# A nanobody against the strands and loops of a flavin reductase

A tryptophan on a β-strand of the target lies at the center of this site, offering a broad aromatic surface with acidic side chains on either side. The target is an NADH-dependent flavin reductase from Actinomycetes, and the binder is a nanobody of 121 residues. All structures and binding outcomes described here come from computer prediction, with nothing measured.

Target sequence: MIELPAQEVGPDQLRAAFGCFPSGVTAVCAMVDGEPTGMAASSFTSVSMDPALVSICIQNSSRTWRQLRSLLRLGVSVLASGQDPDCRNLARPAGDRFQDVPWGQNADGSVFIEGAAAWLNCGIHTVVPAGDHAIVLLRVHELWCDAAVEPLVFHGSKFRTLAIA

Starting nanobody: QVQLVESGGGLVQAGGSLRLSCAASGFTGRIYYAHWYRQAPGKEREWVAAINIRRGSTHYADSVKGRFTISRDNAKNTVYLQMNSLKPEDTAVYYCNVLAWTDDHRIENYWGQGTQVTVSA

In silico complex, binder last:
Amino acid sequence: MIELPAQEVGPDQLRAAFGCFPSGVTAVCAMVDGEPTGMAASSFTSVSMDPALVSICIQNSSRTWRQLRSLLRLGVSVLASGQDPDCRNLARPAGDRFQDVPWGQNADGSVFIEGAAAWLNCGIHTVVPAGDHAIVLLRVHELWCDAAVEPLVFHGSKFRTLAIA
Amino acid sequence: QVQLVESGGGLVQAGGSLRLSCAASGFTGRIYYAHWYRQAPGKEREWVAAINIRRGSTHYADSVKGRFTISRDNAKNTVYLQMNSLKPEDTAVYYCNVLAWTDDHRIENYWGQGTQVTVSA
């Protein structure tokens, strides 16, 4: 293992260190004014079984979050292996993020990505200020999942798949 | 119109078996997931089993794992729940639930009317 020298805590060093931690990839989506709206997030974490809570971390400056934060229901899709194009489309700074994304909406306006490993129909439970981000706790009201579907993984600034150890 | 019709419930002695069926008709989209739920008198509805219709993968609640098997027959558009080694605690109304995607970007969640299962000591 390479020994790293002690470094100052700066943005580049933080990004490097955070990139060492592998994550899943989620899409957080809903209908806004008749159109699908959403963002990709790799900060998803399970929080509580009772009540059923998950969290995501959102930049305070996120324009997409400003559109989503007032909605009653948000669709959270745990993206599957091979859905990195969907993730890239959702991360585009401009244009129709959903043009090439296989999406569907519930009656409550939550939006999900077809083929995902799991879908969580969520409502905002609590928003906790956390520096330049907020921790958004989401109450899970309904879910669908298939644990046999391989997840999309993000690590080292690359999309990856799992191998059985 | 979309309809889910459960059948196969009834009275059975403990240790016995039943096979529930959920016949689906009237779908214009793709069925993605099917679930069985149950609700005993005075209790909340609880999830029992799930199947991914496209992949065939299955999942079970801990209370039924090893005793119950969810399956499907694509030719009959029907989902089954094989219930073996039944216990009095399995007494409940059993509901079929189906998640489907329509061609116009809608996800629809359908419920059957339920079928009663009663397990006597």

Numbering runs sequentially along each chain and follows no antibody scheme. The central tryptophan is the target's W119, with W144 nearby and the acids E114 and D146 on the flanks. At the start, the binder's CDR1 covers E114 and these tryptophans, and CDR2 gathers around D146. CDR3 reaches from the tryptophans to the target strand running from W103 to N106.

Each trial makes one replacement in the current lead, meaning the best design so far, and is judged against it.

## The rim of the interface

In trial 1, under R106Y, predicted affinity for the target goes down. The binder's R106, in CDR3, only grazes the target's Q105, yet with tyrosine there the model cannot place the binder with confidence. So light a contact does not explain the result. The binder residues on either side, H105 and I107, both form backbone hydrogen bonds with Q105, so the replacement may disturb a stretch that needs a precise shape.

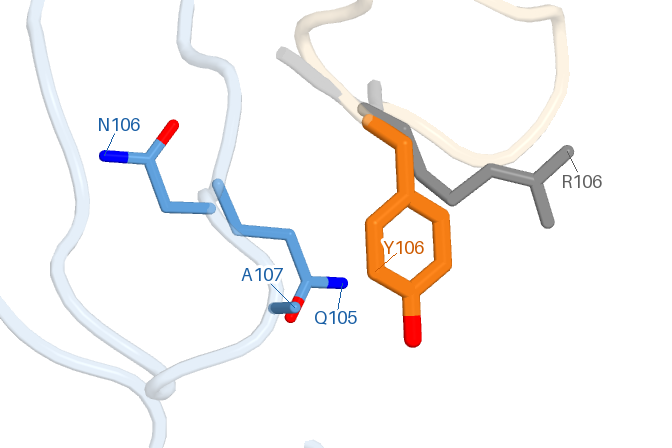
R106Y beside the target's Q105, N106 and A107, with the old side chain in gray, the new one in orange and target residues in blue. Here and below, any dashes link polar atoms that lie close in one sampled model; the text goes by what most predictions agree on, which may be fewer bonds.

In terms of predicted binding, H35L in trial 2 is a step backward from the current lead. The binder's H35, at the end of CDR1, makes only glancing contact with the target's W144. Leucine might seem a natural partner for a tryptophan, but this variant has no reliable modelled placement either. Perhaps the flat, polar histidine ring supports the binder's own loops. The starting design remains the lead.

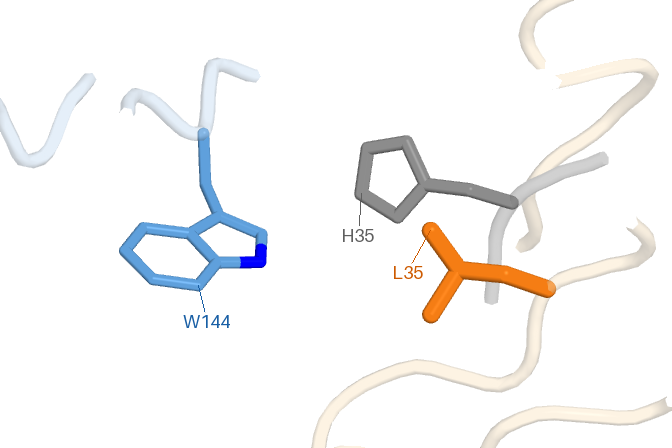
H35L shown with the target's W144.

## CDR2 at the aspartate

Trial 3, N52S, registers a rise in predicted affinity. The binder's N52, in CDR2, rests against the target's D146 and hydrogen bonds to it, and the shorter serine does both as well. The differences lie elsewhere. The binder's R55 gains contact with the target's D146 and A148, and its I107 reaches the target's N106, while its H59 lets go of D146 and A147.

A hydroxyl is a compact hydrogen bond donor for a carboxylate, and the smaller side chain plausibly lets the loop settle differently around the acid. N52S is carried forward.

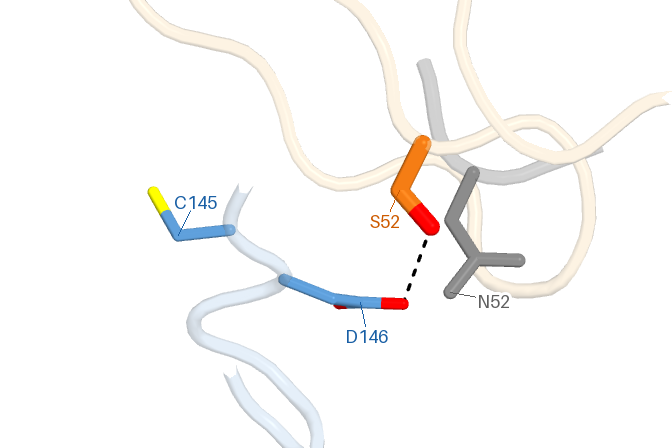
N52S next to the target's C145 and D146.

## The tryptophan surface

In trial 4, the binder with Y32S is predicted to be far weaker than the current lead. In the lead, Y32 of CDR1 hydrogen bonds to the target's E114 and lays its ring against E114 and W119. Serine keeps the hydrogen bond but covers neither residue. Farther off, the binder's S52 loses its hold on the target's D146, and its Y33 comes away from C145. A hydroxyl alone is evidently not enough here.

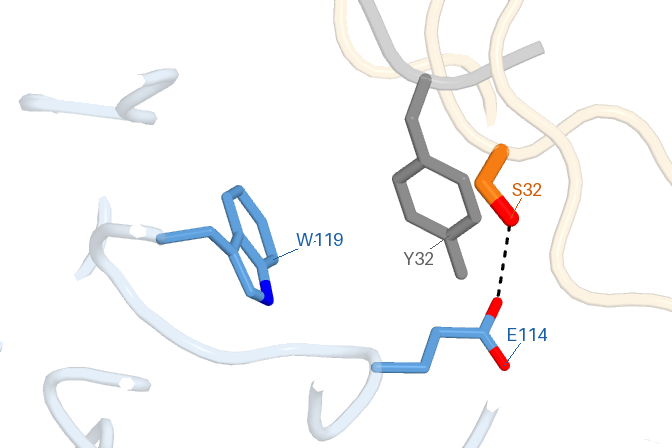
Y32S with the target's E114 and W119.

In this model, L99I in trial 5 appears to leave the binder worse at binding the target. The binder's L99, at the base of CDR3, touches both W119 and W144 of the target. Isoleucine retains only W144, and the binder's I107 slips off the target's N106. The two side chains are equal in size and similarly hydrophobic, but isoleucine branches closer to the backbone, a shape that may fit this space less well.

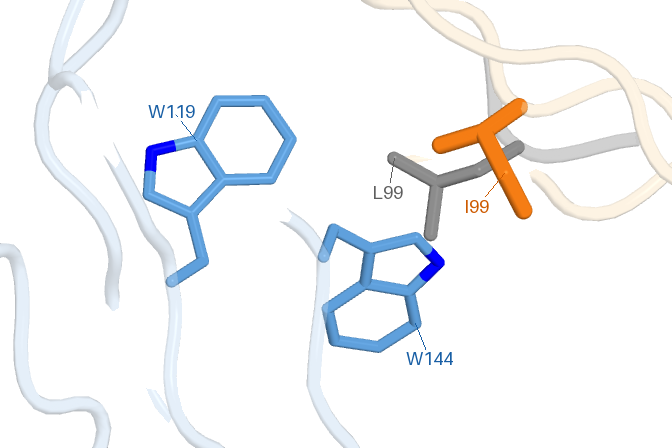
L99I against the target's W119 and W144.

Carrying Y32H, the binder of trial 6 is expected to attach far less firmly. Like tyrosine, histidine hydrogen bonds to the target's E114 and lies against E114 and W119, so the local contacts do not account for the drop. CDR2 does shift: S52 and R55 lose close contact with the target's D146, while H59 returns to it. Since serine also disturbs CDR2, the full-sized tyrosine ring may help set how the whole binder sits.

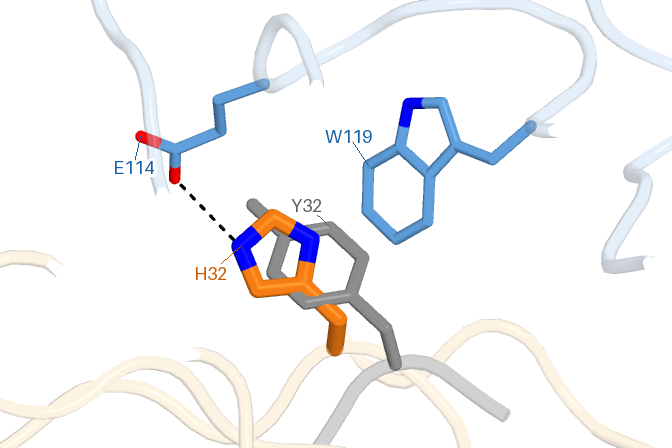
Y32H with the target's E114 and W119.

Under L99F, in trial 7, predicted affinity falls sharply. Phenylalanine touches the same target tryptophans as leucine, and the binder's Y33 even gains a hydrogen bond to the backbone of the target's C145. However, the binder's S52 no longer sits snugly against D146, and its I107 leaves N106. A wide, rigid ring may crowd the center and push its neighbors out of position. The lead still carries N52S alone.

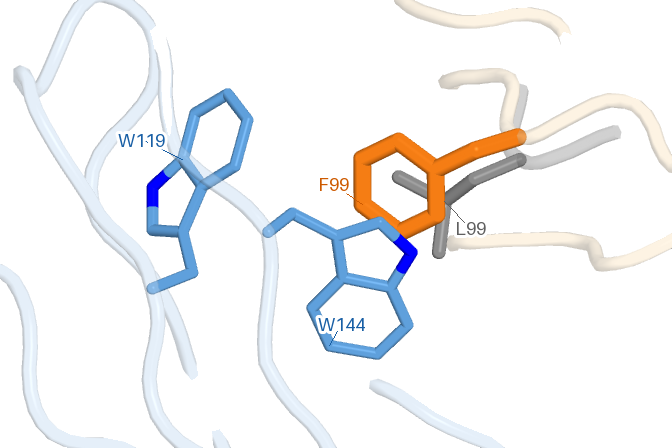
L99F against the target's W119 and W144.

## The target's loops and outer strand

For predicted binding, R55G in trial 8 is an improvement over the current lead. The binder's R55, in CDR2, stretches along the target's D146, A148 and V149 without forming a salt bridge to the aspartate. Glycine gives up those side-chain contacts and hydrogen bonds to D146 through its backbone. The neighboring binder residue R54 gains a hydrogen bond to the backbone of the target's G115, while the binder's I107 loses touch with N106.

An arginine near an acid is not automatically useful. Removing the long side chain probably lets the loop make a more direct polar contact. R55G joins N52S in the lead.

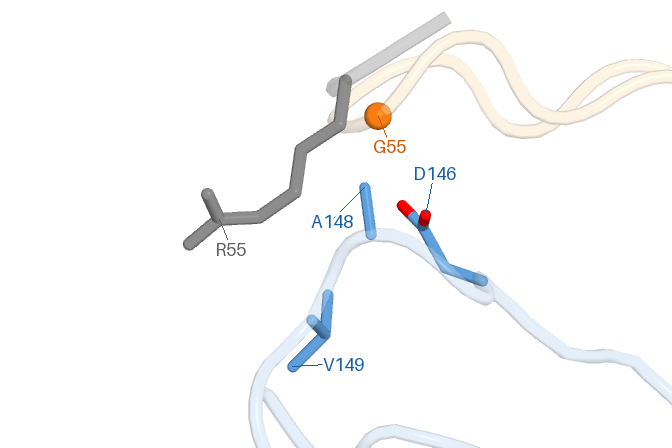
R55G beside the target's D146, A148 and V149.

Trial 9, I107P, registers a steep fall in predicted affinity. The binder's I107, in CDR3, rests on the target's G104, Q105 and F112, and its backbone hydrogen bonds to that of Q105. With proline, the model finds no dependable arrangement of the complex. Proline lacks a backbone NH and restricts the chain's angles, so it likely spoils the strand-like pairing as well as the hydrophobic fit.

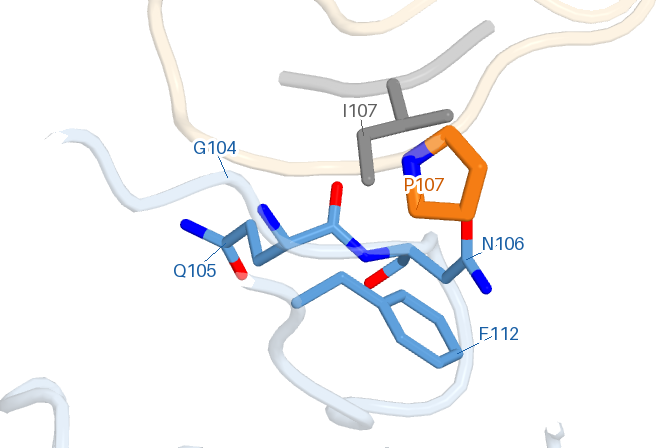
I107P, laid onto the earlier design's pose, with the target's G104, Q105, N106 and F112.

The binder with S57R, in trial 10, comes out weaker in prediction than the current lead. S57 of CDR2 hydrogen bonds to the backbone of the target's A147. Arginine loses that bond and merely leans on A148, with no salt bridge to the nearby D146. A short polar side chain seems better matched to a backbone group so close at hand.

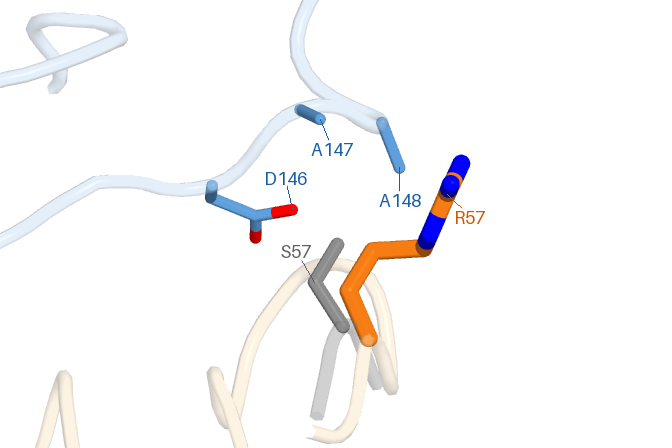
S57R near the target's D146, A147 and A148.

In the model, R54Y in trial 11 leaves the binder much worse at binding the target. The binder's R54 reaches from CDR2 to the target's G115 and A116, hydrogen bonding to their backbone and lying against the glycine. Tyrosine makes no lasting contact with the target. Arginine's flexible chain and hydrogen bond donors suit exposed backbone carbonyls, which a stiff ring presumably cannot reach in the same way. The lead remains N52S/R55G.

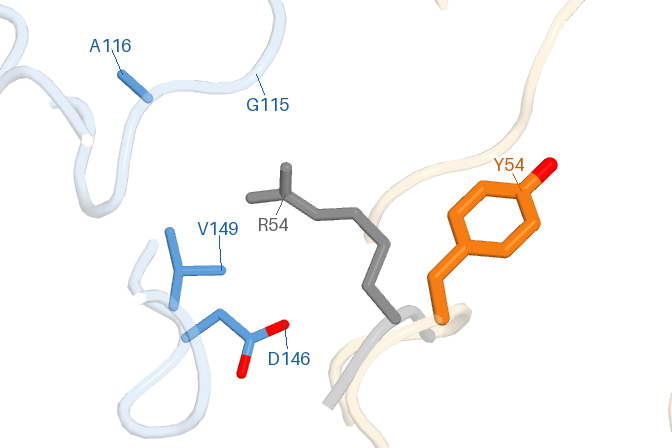
R54Y with the target's G115, A116, D146 and V149.

## The base of CDR3 and the turn of CDR2

Carrying L99R, the binder of trial 12 is predicted to attach more firmly. Where leucine touches the target's W119 and W144, arginine keeps W144 and adds a hydrogen bond to the target's N106. The binder's Y33 gains a hydrogen bond to the backbone of C145, and its S57 moves against D146. In exchange, the binder's Y32 releases E114 and its Y33 leaves W119.

Arginine can lie along an aromatic ring while its tip reaches a polar partner, which isoleucine and phenylalanine cannot do. That combination is a likely source of the gain, and L99R is carried forward.

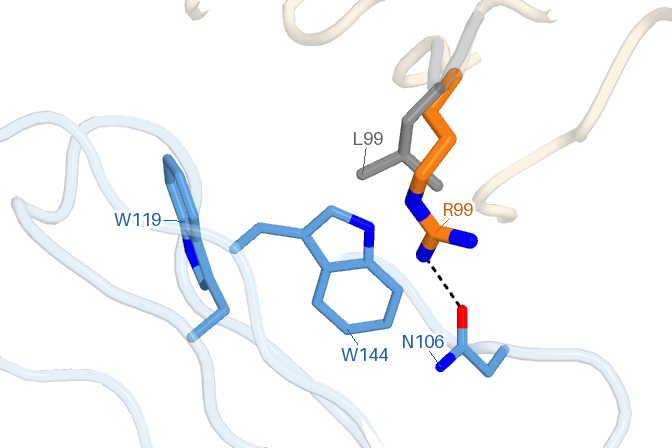
L99R among the target's N106, W119 and W144.

Under G55T, in trial 13, predicted affinity holds steady. In place of glycine's backbone bond, threonine hydrogen bonds to the target's D146 and also nestles against D146 and A148. The binder's Y32 regains E114 and its Y33 regains W119, but Y33 loses its bond to C145, and the binder's R54 leaves G115 and V149. These changes appear to cancel, suggesting that position 55 does not strictly need glycine's flexibility. With no gain, the lead keeps glycine.

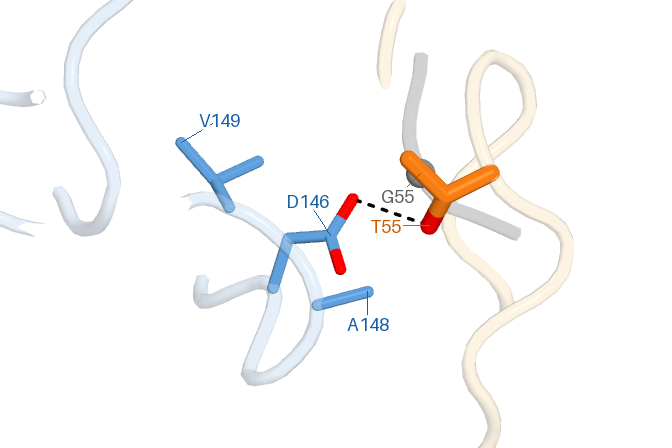
G55T beside the target's D146, A148 and V149.

In terms of predicted binding, R99H in trial 14 is a step back from the current lead. Histidine maintains contact with the target's W144 but lacks arginine's hydrogen bond to N106, and the binder's I107 touches N106 instead. The shorter side chain probably cannot span the distance.

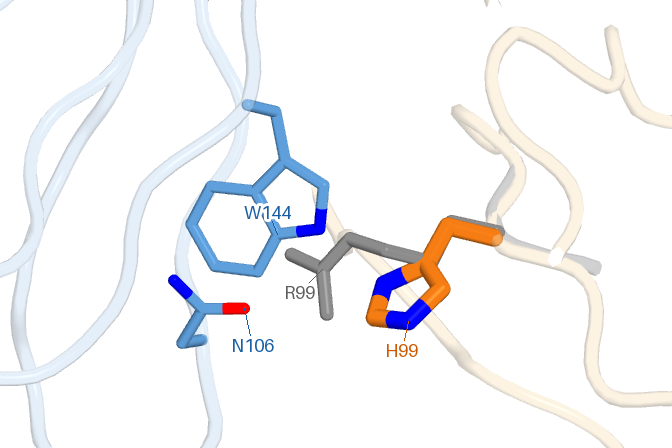
R99H with the target's N106 and W144.

Trial 15, R99K, registers a drop in predicted affinity. Lysine also keeps the target's W144 and misses the hydrogen bond to N106. The binder's R30 and Y32 gain contact with E114, while its Y33 and R54 lose their bonds to the target backbone. Because lysine preserves the positive charge, the advantage of arginine seems to lie in its reach and its flat, hydrogen-bonding guanidinium group.

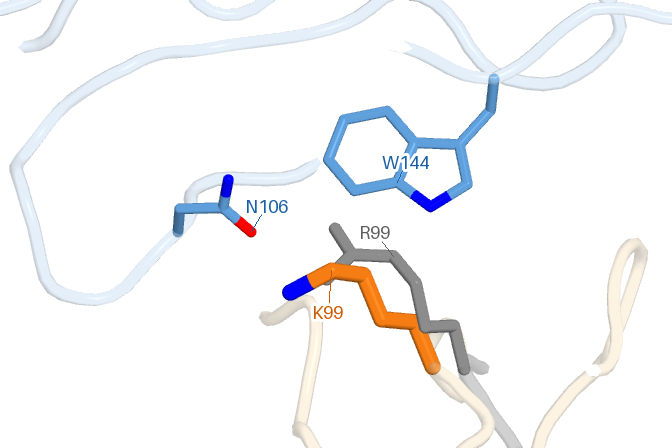
R99K with the target's N106 and W144.

## The assembled interface

The best design overall is N52S/R55G/L99R. It is predicted to bind far better than the starting nanobody, and its interface is modelled with confidence.

Final nanobody: QVQLVESGGGLVQAGGSLRLSCAASGFTGRIYYAHWYRQAPGKEREWVAAISIRGGSTHYADSVKGRFTISRDNAKNTVYLQMNSLKPEDTAVYYCNVRAWTDDHRIENYWGQGTQVTVSA

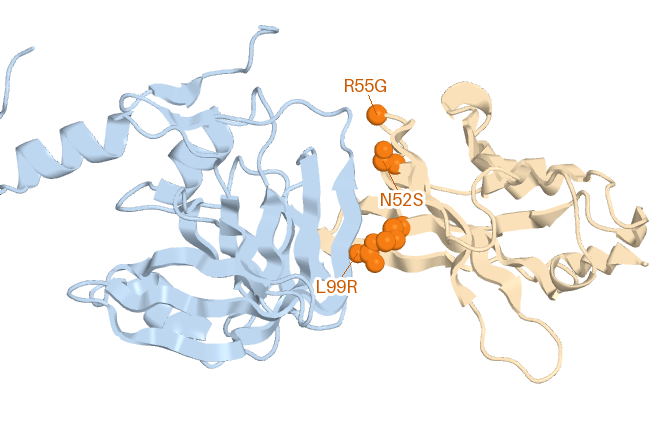
The whole final complex, with the target in pale blue, the binder in pale orange and the side chains that differ from the start as orange spheres.

At the center of the site, the predictions favor tyrosine at binder position 32 to cover the target's W119, and arginine at 99 to bridge W144 and N106. Around the target's D146, they favor small hydrogen-bonding residues: serine at binder positions 52 and 57, and glycine or threonine at 55. Arginine suits position 54, where it reaches the backbone of the target's G115.

Along the target's outer strand, the predictions favor keeping the binder's I107, with its hydrophobic side chain and a backbone free to pair with Q105. The binder's R30 salt bridge to E114, Y33 on W144, W101 across F112 and W119, and H105 on W103 also carry the modelled interface, although no trial tests them.

The predictions argue against shrinking the tyrosine at 32, placing a ring at 54 or 99, putting proline at 107, or using arginine at 55 or 57 just because an acid is near. They also favor leaving the binder's H35 and R106 in place, however little those residues touch the target.